Mutating a nanobody against a TetR-like domain

The target is a TetR-like C-terminal domain-containing protein from Bacillaceae: MHLTSNAIKIFAHVEKHSKFYALIVKSKVLNSFQSEICTTLKTLALEDLIAKRTDLTVDPHLLASFYSYAIYGIILEWINGGFKHSSIFMAEQLLEIIKMKRGNL

The starting nanobody, numbered sequentially along its chain, is: QVQLQESGGGLVQPGGSLRLSCAASGSILSKASMGWYRQAPGKQREPVAISAAGGITYYAEPVKGRFTISRDNAQNKVYLQMNSLKPEDTAVYYCWLLNLLSFEESWGQGTQVTVSS

Backbone model:
Amino acid sequence: MHLTSNAIKIFAHVEKHSKFYALIVKSKVLNSFQSEICTTLKTLALEDLIAKRTDLTVDPHLLASFYSYAIYGIILEWINGGFKHSSIFMAEQLLEIIKMKRGNL
Amino acid sequence: QVQLQESGGGLVQPGGSLRLSCAASGSILSKASMGWYRQAPGKQREPVAISAAGGITYYAEPVKGRFTISRDNAQNKVYLQMNSLKPEDTAVYYCWLLNLLSFEESWGQGTQVTVSS
Repeated sequence: MHLTSNAIKIFAHVEKHSKFYALIVKSKVLNSFQSEICTTLKTLALEDLIAKRTDLTVDPHLLASFYSYAIYGIILEWINGGFKHSSIFMAEQLLEIIKMKRGNL
Repeated sequence: QVQLQESGGGLVQPGGSLRLSCAASGSILSKASMGWYRQAPGKQREPVAISAAGGITYYAEPVKGRFTISRDNAQNKVYLQMNSLKPEDTAVYYCWLLNLLSFEESWGQGTQVTVSS
């Protein structure tokens, strides 16, 4: 996965609307928010990660699901930590995490 | 591209009420989050009330209990009932939509709400 327009768009969007996302995370209905955002993140992961990689040994839907929850977790940490890092840094860290997995092969 | 048009703003005395309406056009809407932001003079635009696609609503703390968001998916409209208005509520109110499939957003042109004696 490259540092793609979708990765940049996700983190830039969350940063732009930081007060909105902080509001949602603090709500009593966090599980409903998680479900909606992870569905979108799975769709974006299928577009960027799986459609551009032709020789996957893993079920692409499982891989997309894995990344959707991982990205959600990183977003949640960022929000709960007060948005300490820029959106570009967050997108770059996601890419580096993905590279580390491939580099251990 | 979704177009959003607000209406219902105006001048009201403290303690009064207003109902804002936003009509959405273009392709949308059952999967969109919709809501309202406001921008007071010299301030950053901030979220006020959000109606998520699943029907769950979120409110900024200063308006909780006073403002109520509702939506009519059949007519592609979202409403903001604003009760017990305070001078601090004076702002331009913007309708907002987030497409959950693309994370692309749309904004209305805004409607002025002024709360003063």

All structures and binding outcomes here are computational predictions, not measured results.

Step 1. Problem: What happens when the nanobody has aspartate in place of Tyr58 in CDR2 and glutamate in place of Phe103 in CDR3? Solution: The pair ranks lower, so the starting design remains the incumbent, the best so far. Tyr58 lies against target Leu23, Ile24, Ser27 and Val29, and Phe103 against target Ile10, His13, Thr40 and Leu44. The mutant cannot be placed reliably, perhaps because charges replace rings on two largely nonpolar patches at once.

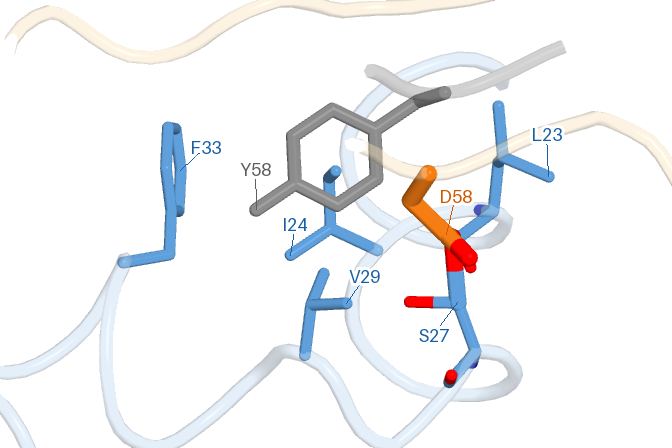
Aspartate in place of Tyr58 near target Leu23, Ile24, Ser27 and Val29, with the old side chain gray, the new one orange and target residues blue. Here and below, any dashes link polar atoms that lie close in one sampled model; some don't hold up in repeat predictions, and the text doesn't count them.

Step 2. Problem: How does CDR3 fare with alanine in place of Leu101 and aspartate in place of Glu105? Solution: These mutations are predicted to stabilize the complex, and both enter the incumbent. Alanine grazes target Thr40 just as leucine does. Aspartate, a carbon shorter than glutamate, keeps the salt bridge to target Lys16 and the contact with His17. The unchanged contacts leave the gain unexplained.

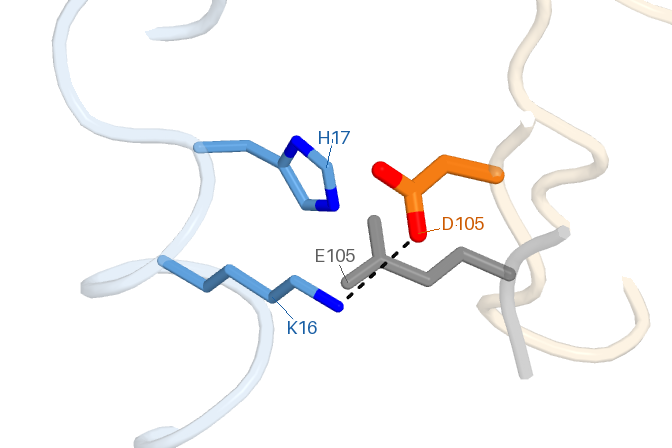
Aspartate in place of Glu105, beside target Lys16 and His17.

Step 3. Problem: What about arginine in place of Tyr58 and isoleucine in place of Phe103? Solution: The calculation strongly disfavors them. No dependable binding arrangement emerges. Arginine brings a positive charge to where tyrosine meets target Leu23, Ile24 and Ser27. Isoleucine is hydrophobic but may be too small to span target Lys9, Ile10, His13, Thr40 and Leu44 as the ring does. Either could be responsible.

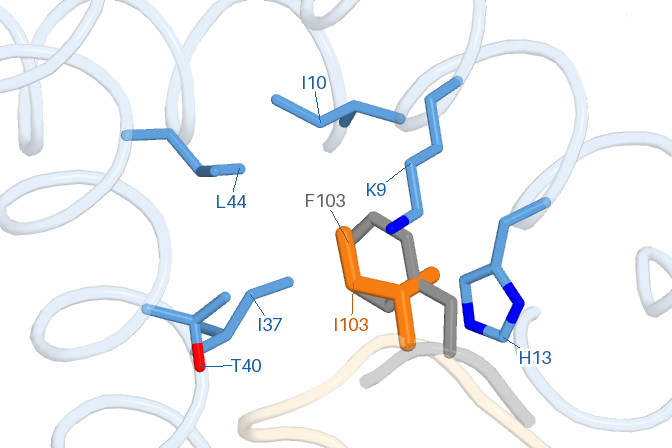
Isoleucine in place of Phe103, among target Lys9, Ile10, His13, Thr40 and Leu44.

Step 4. Problem: What follows from asparagine in place of Ala53 and valine in place of Tyr59, both in CDR2? Solution: The pair is predicted to be harmless but no help, and the incumbent stays. The old residues only brush target Glu36 and Leu23, respectively, and the new ones make no lasting contact, so there is probably little to lose. Elsewhere, binder Ala52 reaches target Phe33 and binder Leu100 reaches target Glu36.

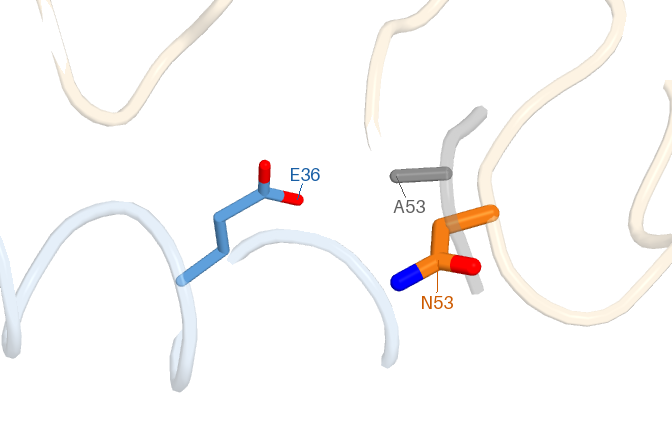
Asparagine in place of Ala53, near target Glu36.

Step 5. Problem: Suppose threonine goes in place of both Tyr59 and, in CDR3, Leu100. What then? Solution: The design ranks far lower. Leu100 rests against target Phe33 while its backbone hydrogen-bonds to Thr40, and the mutant's position on the target is uncertain. Since Tyr59 was replaced harmlessly in step 4, suspicion falls on position 100, where short, polar threonine may cover the aromatic ring poorly.

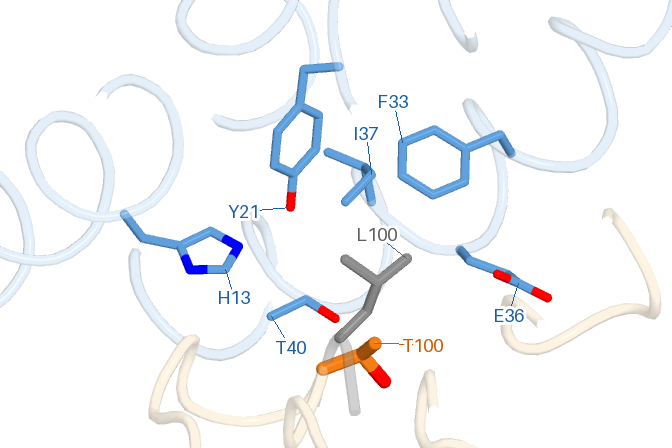
Threonine in place of Leu100, near target Phe33, Glu36, Ile37 and Thr40.

Step 6. Problem: What is the effect of leucine in place of Gly54 in CDR2 and glycine in place of Ala101? Solution: The ranking hardly moves, and neither mutation is kept. Gly54 has no steady partner in the incumbent, and leucine only skims target Ser32. Gly101 turns a faint contact into backbone hydrogen bonds with target Glu36 and Thr40, while binder Phe103 trades target Lys9 for Leu41. Glycine's flexibility may cost what the new bonds earn.

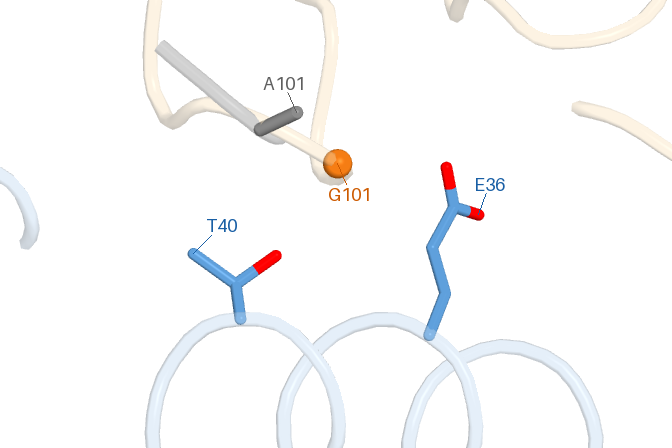
Glycine in place of Ala101, beside target Glu36 and Thr40.

Step 7. Problem: How do leucine in place of Ile50 in CDR2 and tyrosine in place of Leu100 compare with the incumbent? Solution: They are predicted to be very harmful. Ile50 contacts target Phe20 and Leu100 contacts target Phe33, but the mutant has no trustworthy placement. Leucine shifts a branch point and tyrosine adds a bulky ring, so shape may matter here as well as hydrophobicity.

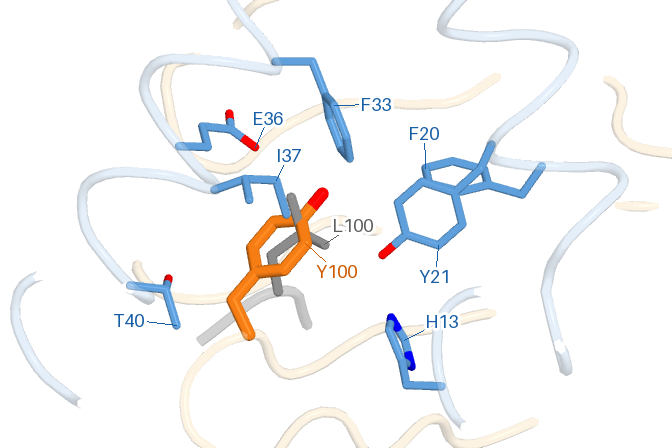
Tyrosine in place of Leu100, among target Phe20, Phe33, Ile37 and Thr40.

Step 8. Problem: What comes of valine in place of Ile50 together with, in CDR3, tyrosine in place of Trp96, arginine in place of Leu100 and proline in place of Asp105? Solution: The set is predicted to destabilize the complex severely. The model cannot settle on an interface. Ile50 and Trp96, which both meet target Phe20, shrink; a charge replaces the leucine beside target Phe33; and proline cannot form a salt bridge with target Lys16. The blame cannot be divided.

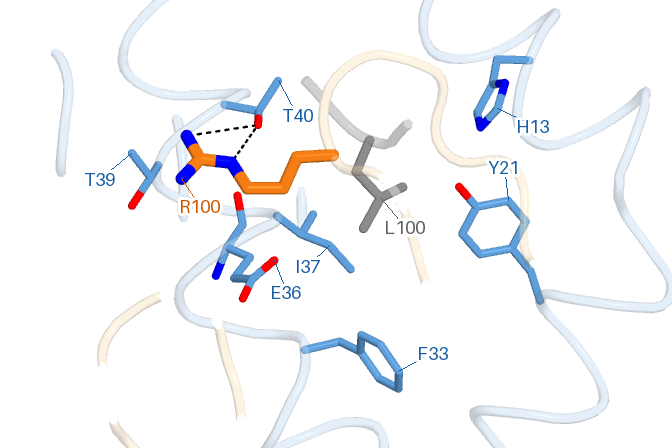
Arginine in place of Leu100, near target Phe33, Glu36, Ile37 and Thr40.

Step 9. Problem: Consider arginine in place of Tyr58 with, in CDR3, isoleucine in place of Leu98, valine in place of Ala101 and proline in place of Phe103. Where does this rank? Solution: It ranks far lower. Its contacts are too uncertain to read. The incumbent's Leu98 touches target His13, His17 and Phe20, while Ala101 contributes little contact. As in step 3, arginine at 58 accompanies loss of the Phe103 ring, so those two effects remain entangled.

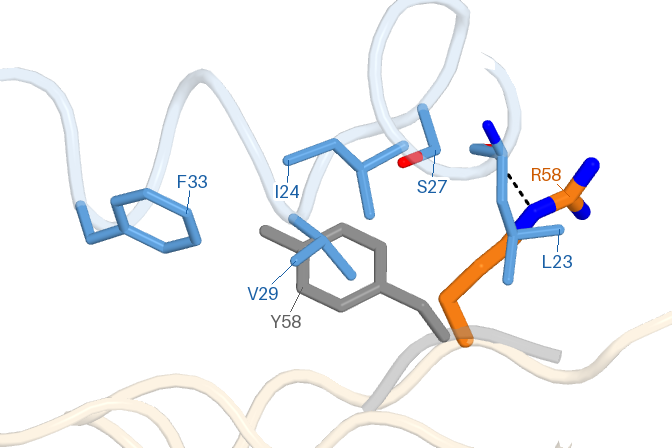
Arginine in place of Tyr58, near target Leu23, Ile24, Ser27 and Val29.

Step 10. Problem: What do tyrosine in place of Ile50 and arginine in place of Tyr59 do? Solution: The calculation disfavors them. Tyr50 still meets target Phe20, but Arg59 gives up the light touch on target Leu23. In the binder framework, Tyr37 gains a hydrogen bond to target His17 while Arg45 loses its backbone bond to target Lys19. The larger ring may nudge the nanobody into a poorer fit.

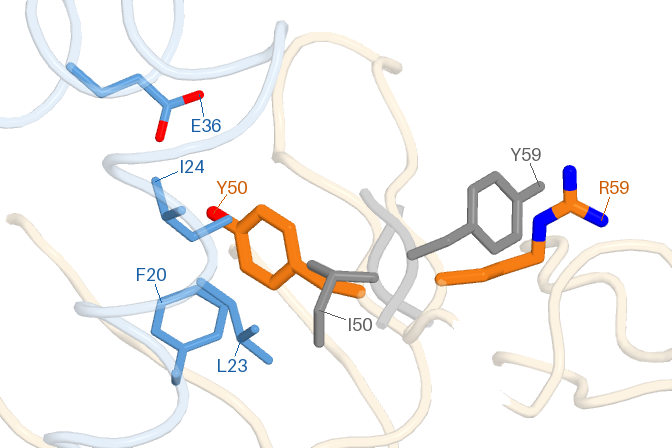
Tyrosine in place of Ile50 and arginine in place of Tyr59, with target Phe20, Leu23 and Ile24.

Step 11. Problem: What results from isoleucine in place of Ser33 in CDR1 plus, in CDR2, isoleucine in place of Ala52, glutamate in place of Tyr58 and valine in place of Tyr59? Solution: The set is predicted to stabilize the complex greatly, and all four join the incumbent. Where serine only grazes target Phe20, Ile33 nestles against both Phe20 and Phe33. Ile52 reaches target Val29 and Ser32, where alanine has no steady partner. Glu58 retains only target Ser27, but binder Ile50 picks up target Leu23, which Val59 still brushes. Better burial of nonpolar surface is a plausible cause, though no mutation is tested alone. Tyrosine at 58 is evidently dispensable in this setting.

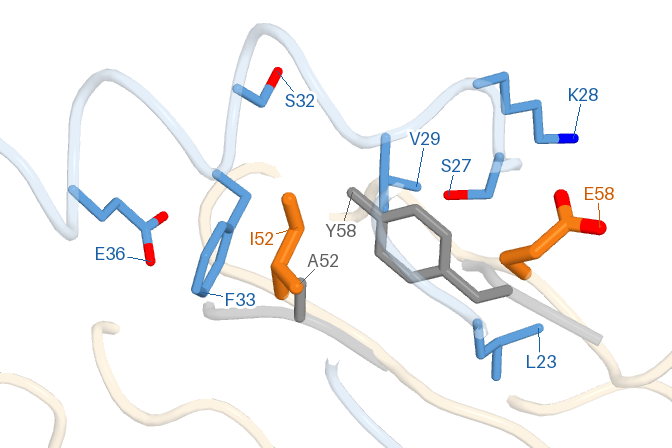
Glutamate in place of Tyr58 and isoleucine in place of Ala52, with target Ser27, Lys28, Val29 and Ser32.

Step 12. Problem: How does the new incumbent respond to tyrosine in place of Ile33, valine in place of Ala53, phenylalanine in place of Leu98 and glutamate in place of Asp105? Solution: The result ranks far lower. Tyr33 keeps target Phe33 but loses Phe20. Val53 still grazes target Glu36, Phe98 still meets His13, and Glu105 still pairs with Lys16. Binder Ile52 loses target Ser32 and binder Leu100 loses target Phe33, suggesting that the added rings crowd the interface.

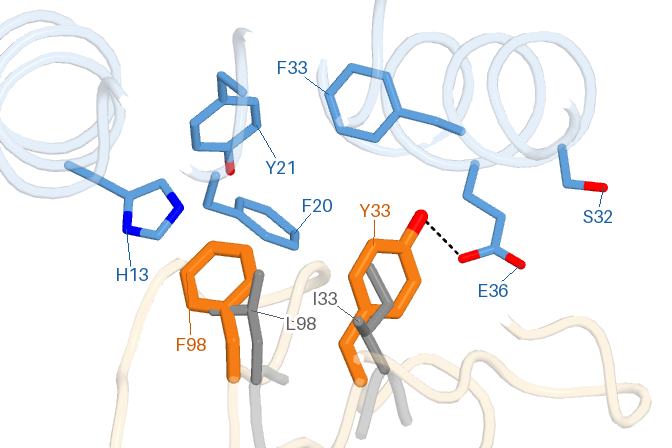
Tyrosine in place of Ile33 and phenylalanine in place of Leu98, with target His13, Phe20 and Phe33.

Step 13. Problem: What about methionine in place of Ile33 and histidine in place of Ala53? Solution: This pair is predicted to be harmful. Methionine keeps target Phe20 and Phe33 and adds Ile24, while histidine, like alanine, scarcely meets target Glu36. Farther away, binder Asp105 loses its salt bridge to target Lys16 and binder Phe103 leaves target Leu44. A local gain may come at the expense of CDR3's fit.

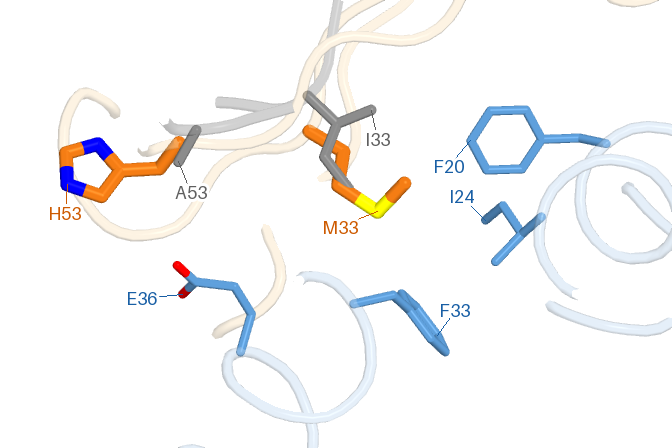
Methionine in place of Ile33 and histidine in place of Ala53, with target Phe20, Ile24, Phe33 and Glu36.

Step 14. Problem: What happens in CDR2 with isoleucine in place of Ala53 and alanine in place of Ile56? Solution: The calculation favors the pair, and both are carried forward. Ile53 turns a glancing contact with target Glu36 into packing and a backbone hydrogen bond, while the smaller Ala56 still reaches target Val29. Binder Gly54 also bonds to Glu36 through its backbone, and binder Ile52 gains target Phe33 and Glu36. Moving bulk along the loop may seat it closer to this helix.

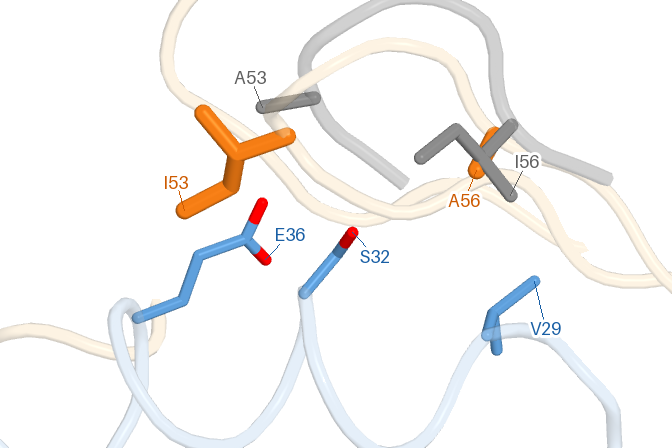
Alanine in place of Ile56 and isoleucine in place of Ala53, with target Val29, Ser32 and Glu36.

Step 15. Problem: How does CDR3 take phenylalanine in place of Leu98 and glycine in place of Ser102? Solution: A large destabilization of the complex is predicted. Both positions keep their contacts, 98 with target His13 and 102 faintly with target Lys9. However, binder Leu100 loses target Phe33, and framework Gln44 loses its hydrogen bond to target Lys19. Leu100 suffers the same loss in step 12, which points toward the shared Phe98 being too bulky, though glycine may also loosen the loop.

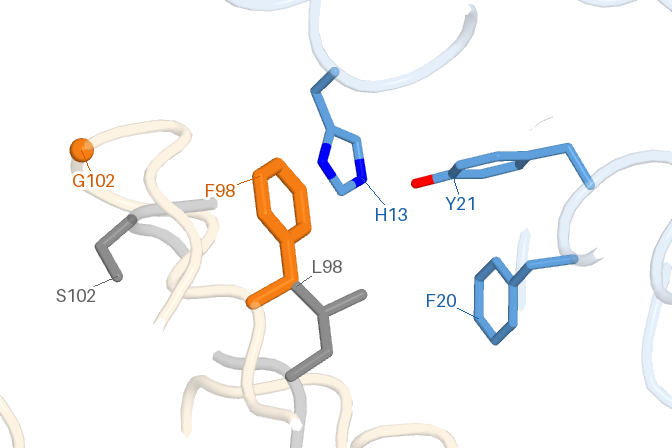
Phenylalanine in place of Leu98 and glycine in place of Ser102, with target His13, Phe20 and Tyr21.

Step 16. Problem: What is the effect of arginine in place of Ile50, aspartate in place of both Glu58 and Trp96, and glutamate in place of Asp105? Solution: The set is heavily disfavored by the calculation. No credible complex is modelled. Ile50 covers target Phe20, Leu23 and Ile24, and Trp96 covers His17 and Phe20, so burying charges there is probably costly. The incumbent's Glu58 forms a salt bridge with target Lys28, which the shorter aspartate might not reach.

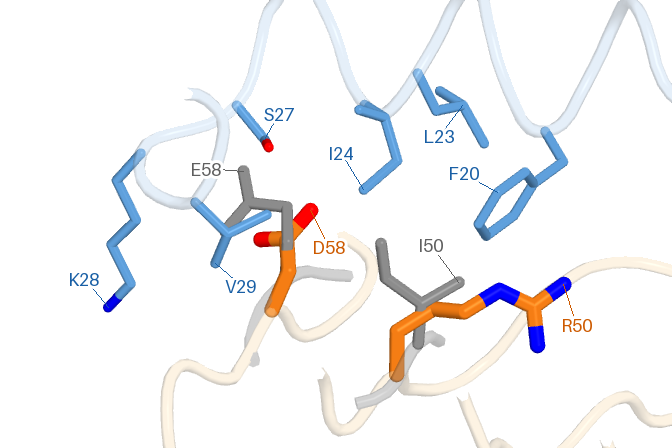
Arginine in place of Ile50 and aspartate in place of Glu58, with target Phe20, Leu23, Ile24 and Lys28.

Step 17. Problem: Where does the design land with threonine in place of Ile33, methionine in place of Ile50, and glutamate in place of both Ala56 and Asp105? Solution: It ranks lower, and the incumbent stands. Met50 preserves isoleucine's contacts, Glu56 adds a hydrogen bond to target Ser32, and Glu105 adds one to target His17. But Thr33 loses target Phe33, and binder Ile52 and Gly54 let go of target Glu36. The new polar bonds apparently do not repay those losses.

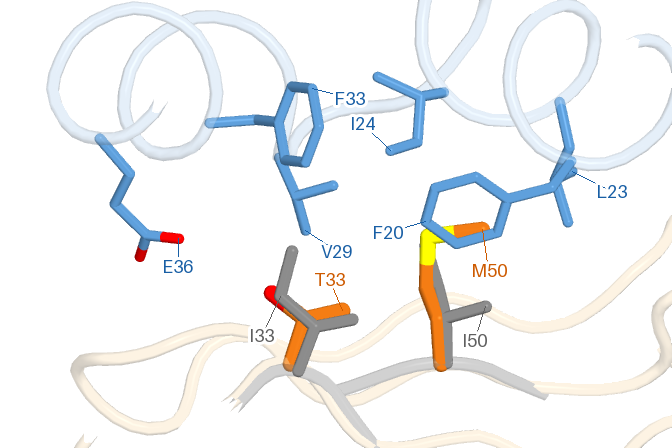
Methionine in place of Ile50 and threonine in place of Ile33, with target Phe20, Leu23, Ile24 and Phe33.

The best design overall comes from step 14 and carries the mutations of steps 2, 11 and 14. It ranks far higher than the start, with a confidently predicted interface: QVQLQESGGGLVQPGGSLRLSCAASGSILSKAIMGWYRQAPGKQREPVAISIIGGATEVAEPVKGRFTISRDNAQNKVYLQMNSLKPEDTAVYYCWLLNLASFEDSWGQGTQVTVSS

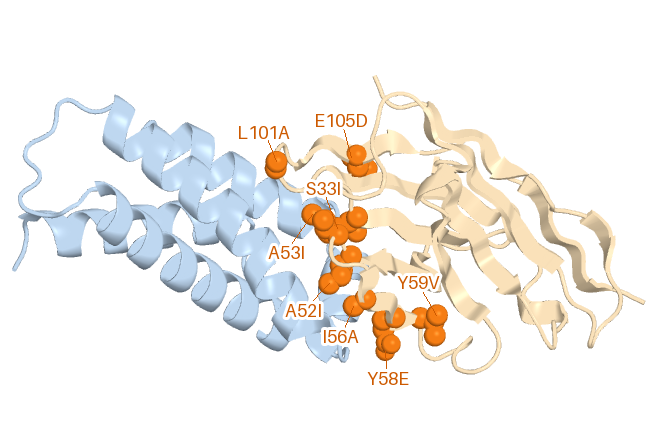
The whole final complex, with the target pale blue, the binder pale orange and side chains that differ from the start as orange spheres.

For this target, the predictions favor a hydrophobic center made of medium-sized, branched side chains. Binder isoleucines at 33, 50 and 52, with Leu100, cover target Phe20, Leu23, Ile24, Val29, Phe33 and Ile37. Binder Trp96 and Leu98 meet target His17, Phe20 and His13, and the Phe103 ring spans the patch from target Lys9 and Ile10 to Thr40 and Leu44.

Around that center, the predictions favor acids facing the target's lysines: binder Glu58 for Lys28 and Asp105 for Lys16, with framework Gln44 hydrogen-bonding to Lys19. They also favor isoleucine at binder position 53 together with a small residue at 56, which brings the CDR2 backbone against target Glu36.

The changes to avoid, by these predictions, are charges in the hydrophobic center, larger rings at binder positions 33, 50, 98 or 100, arginine at 58, and loss of Phe103. Because mutations are always tested in groups, each preference is an inference from combinations.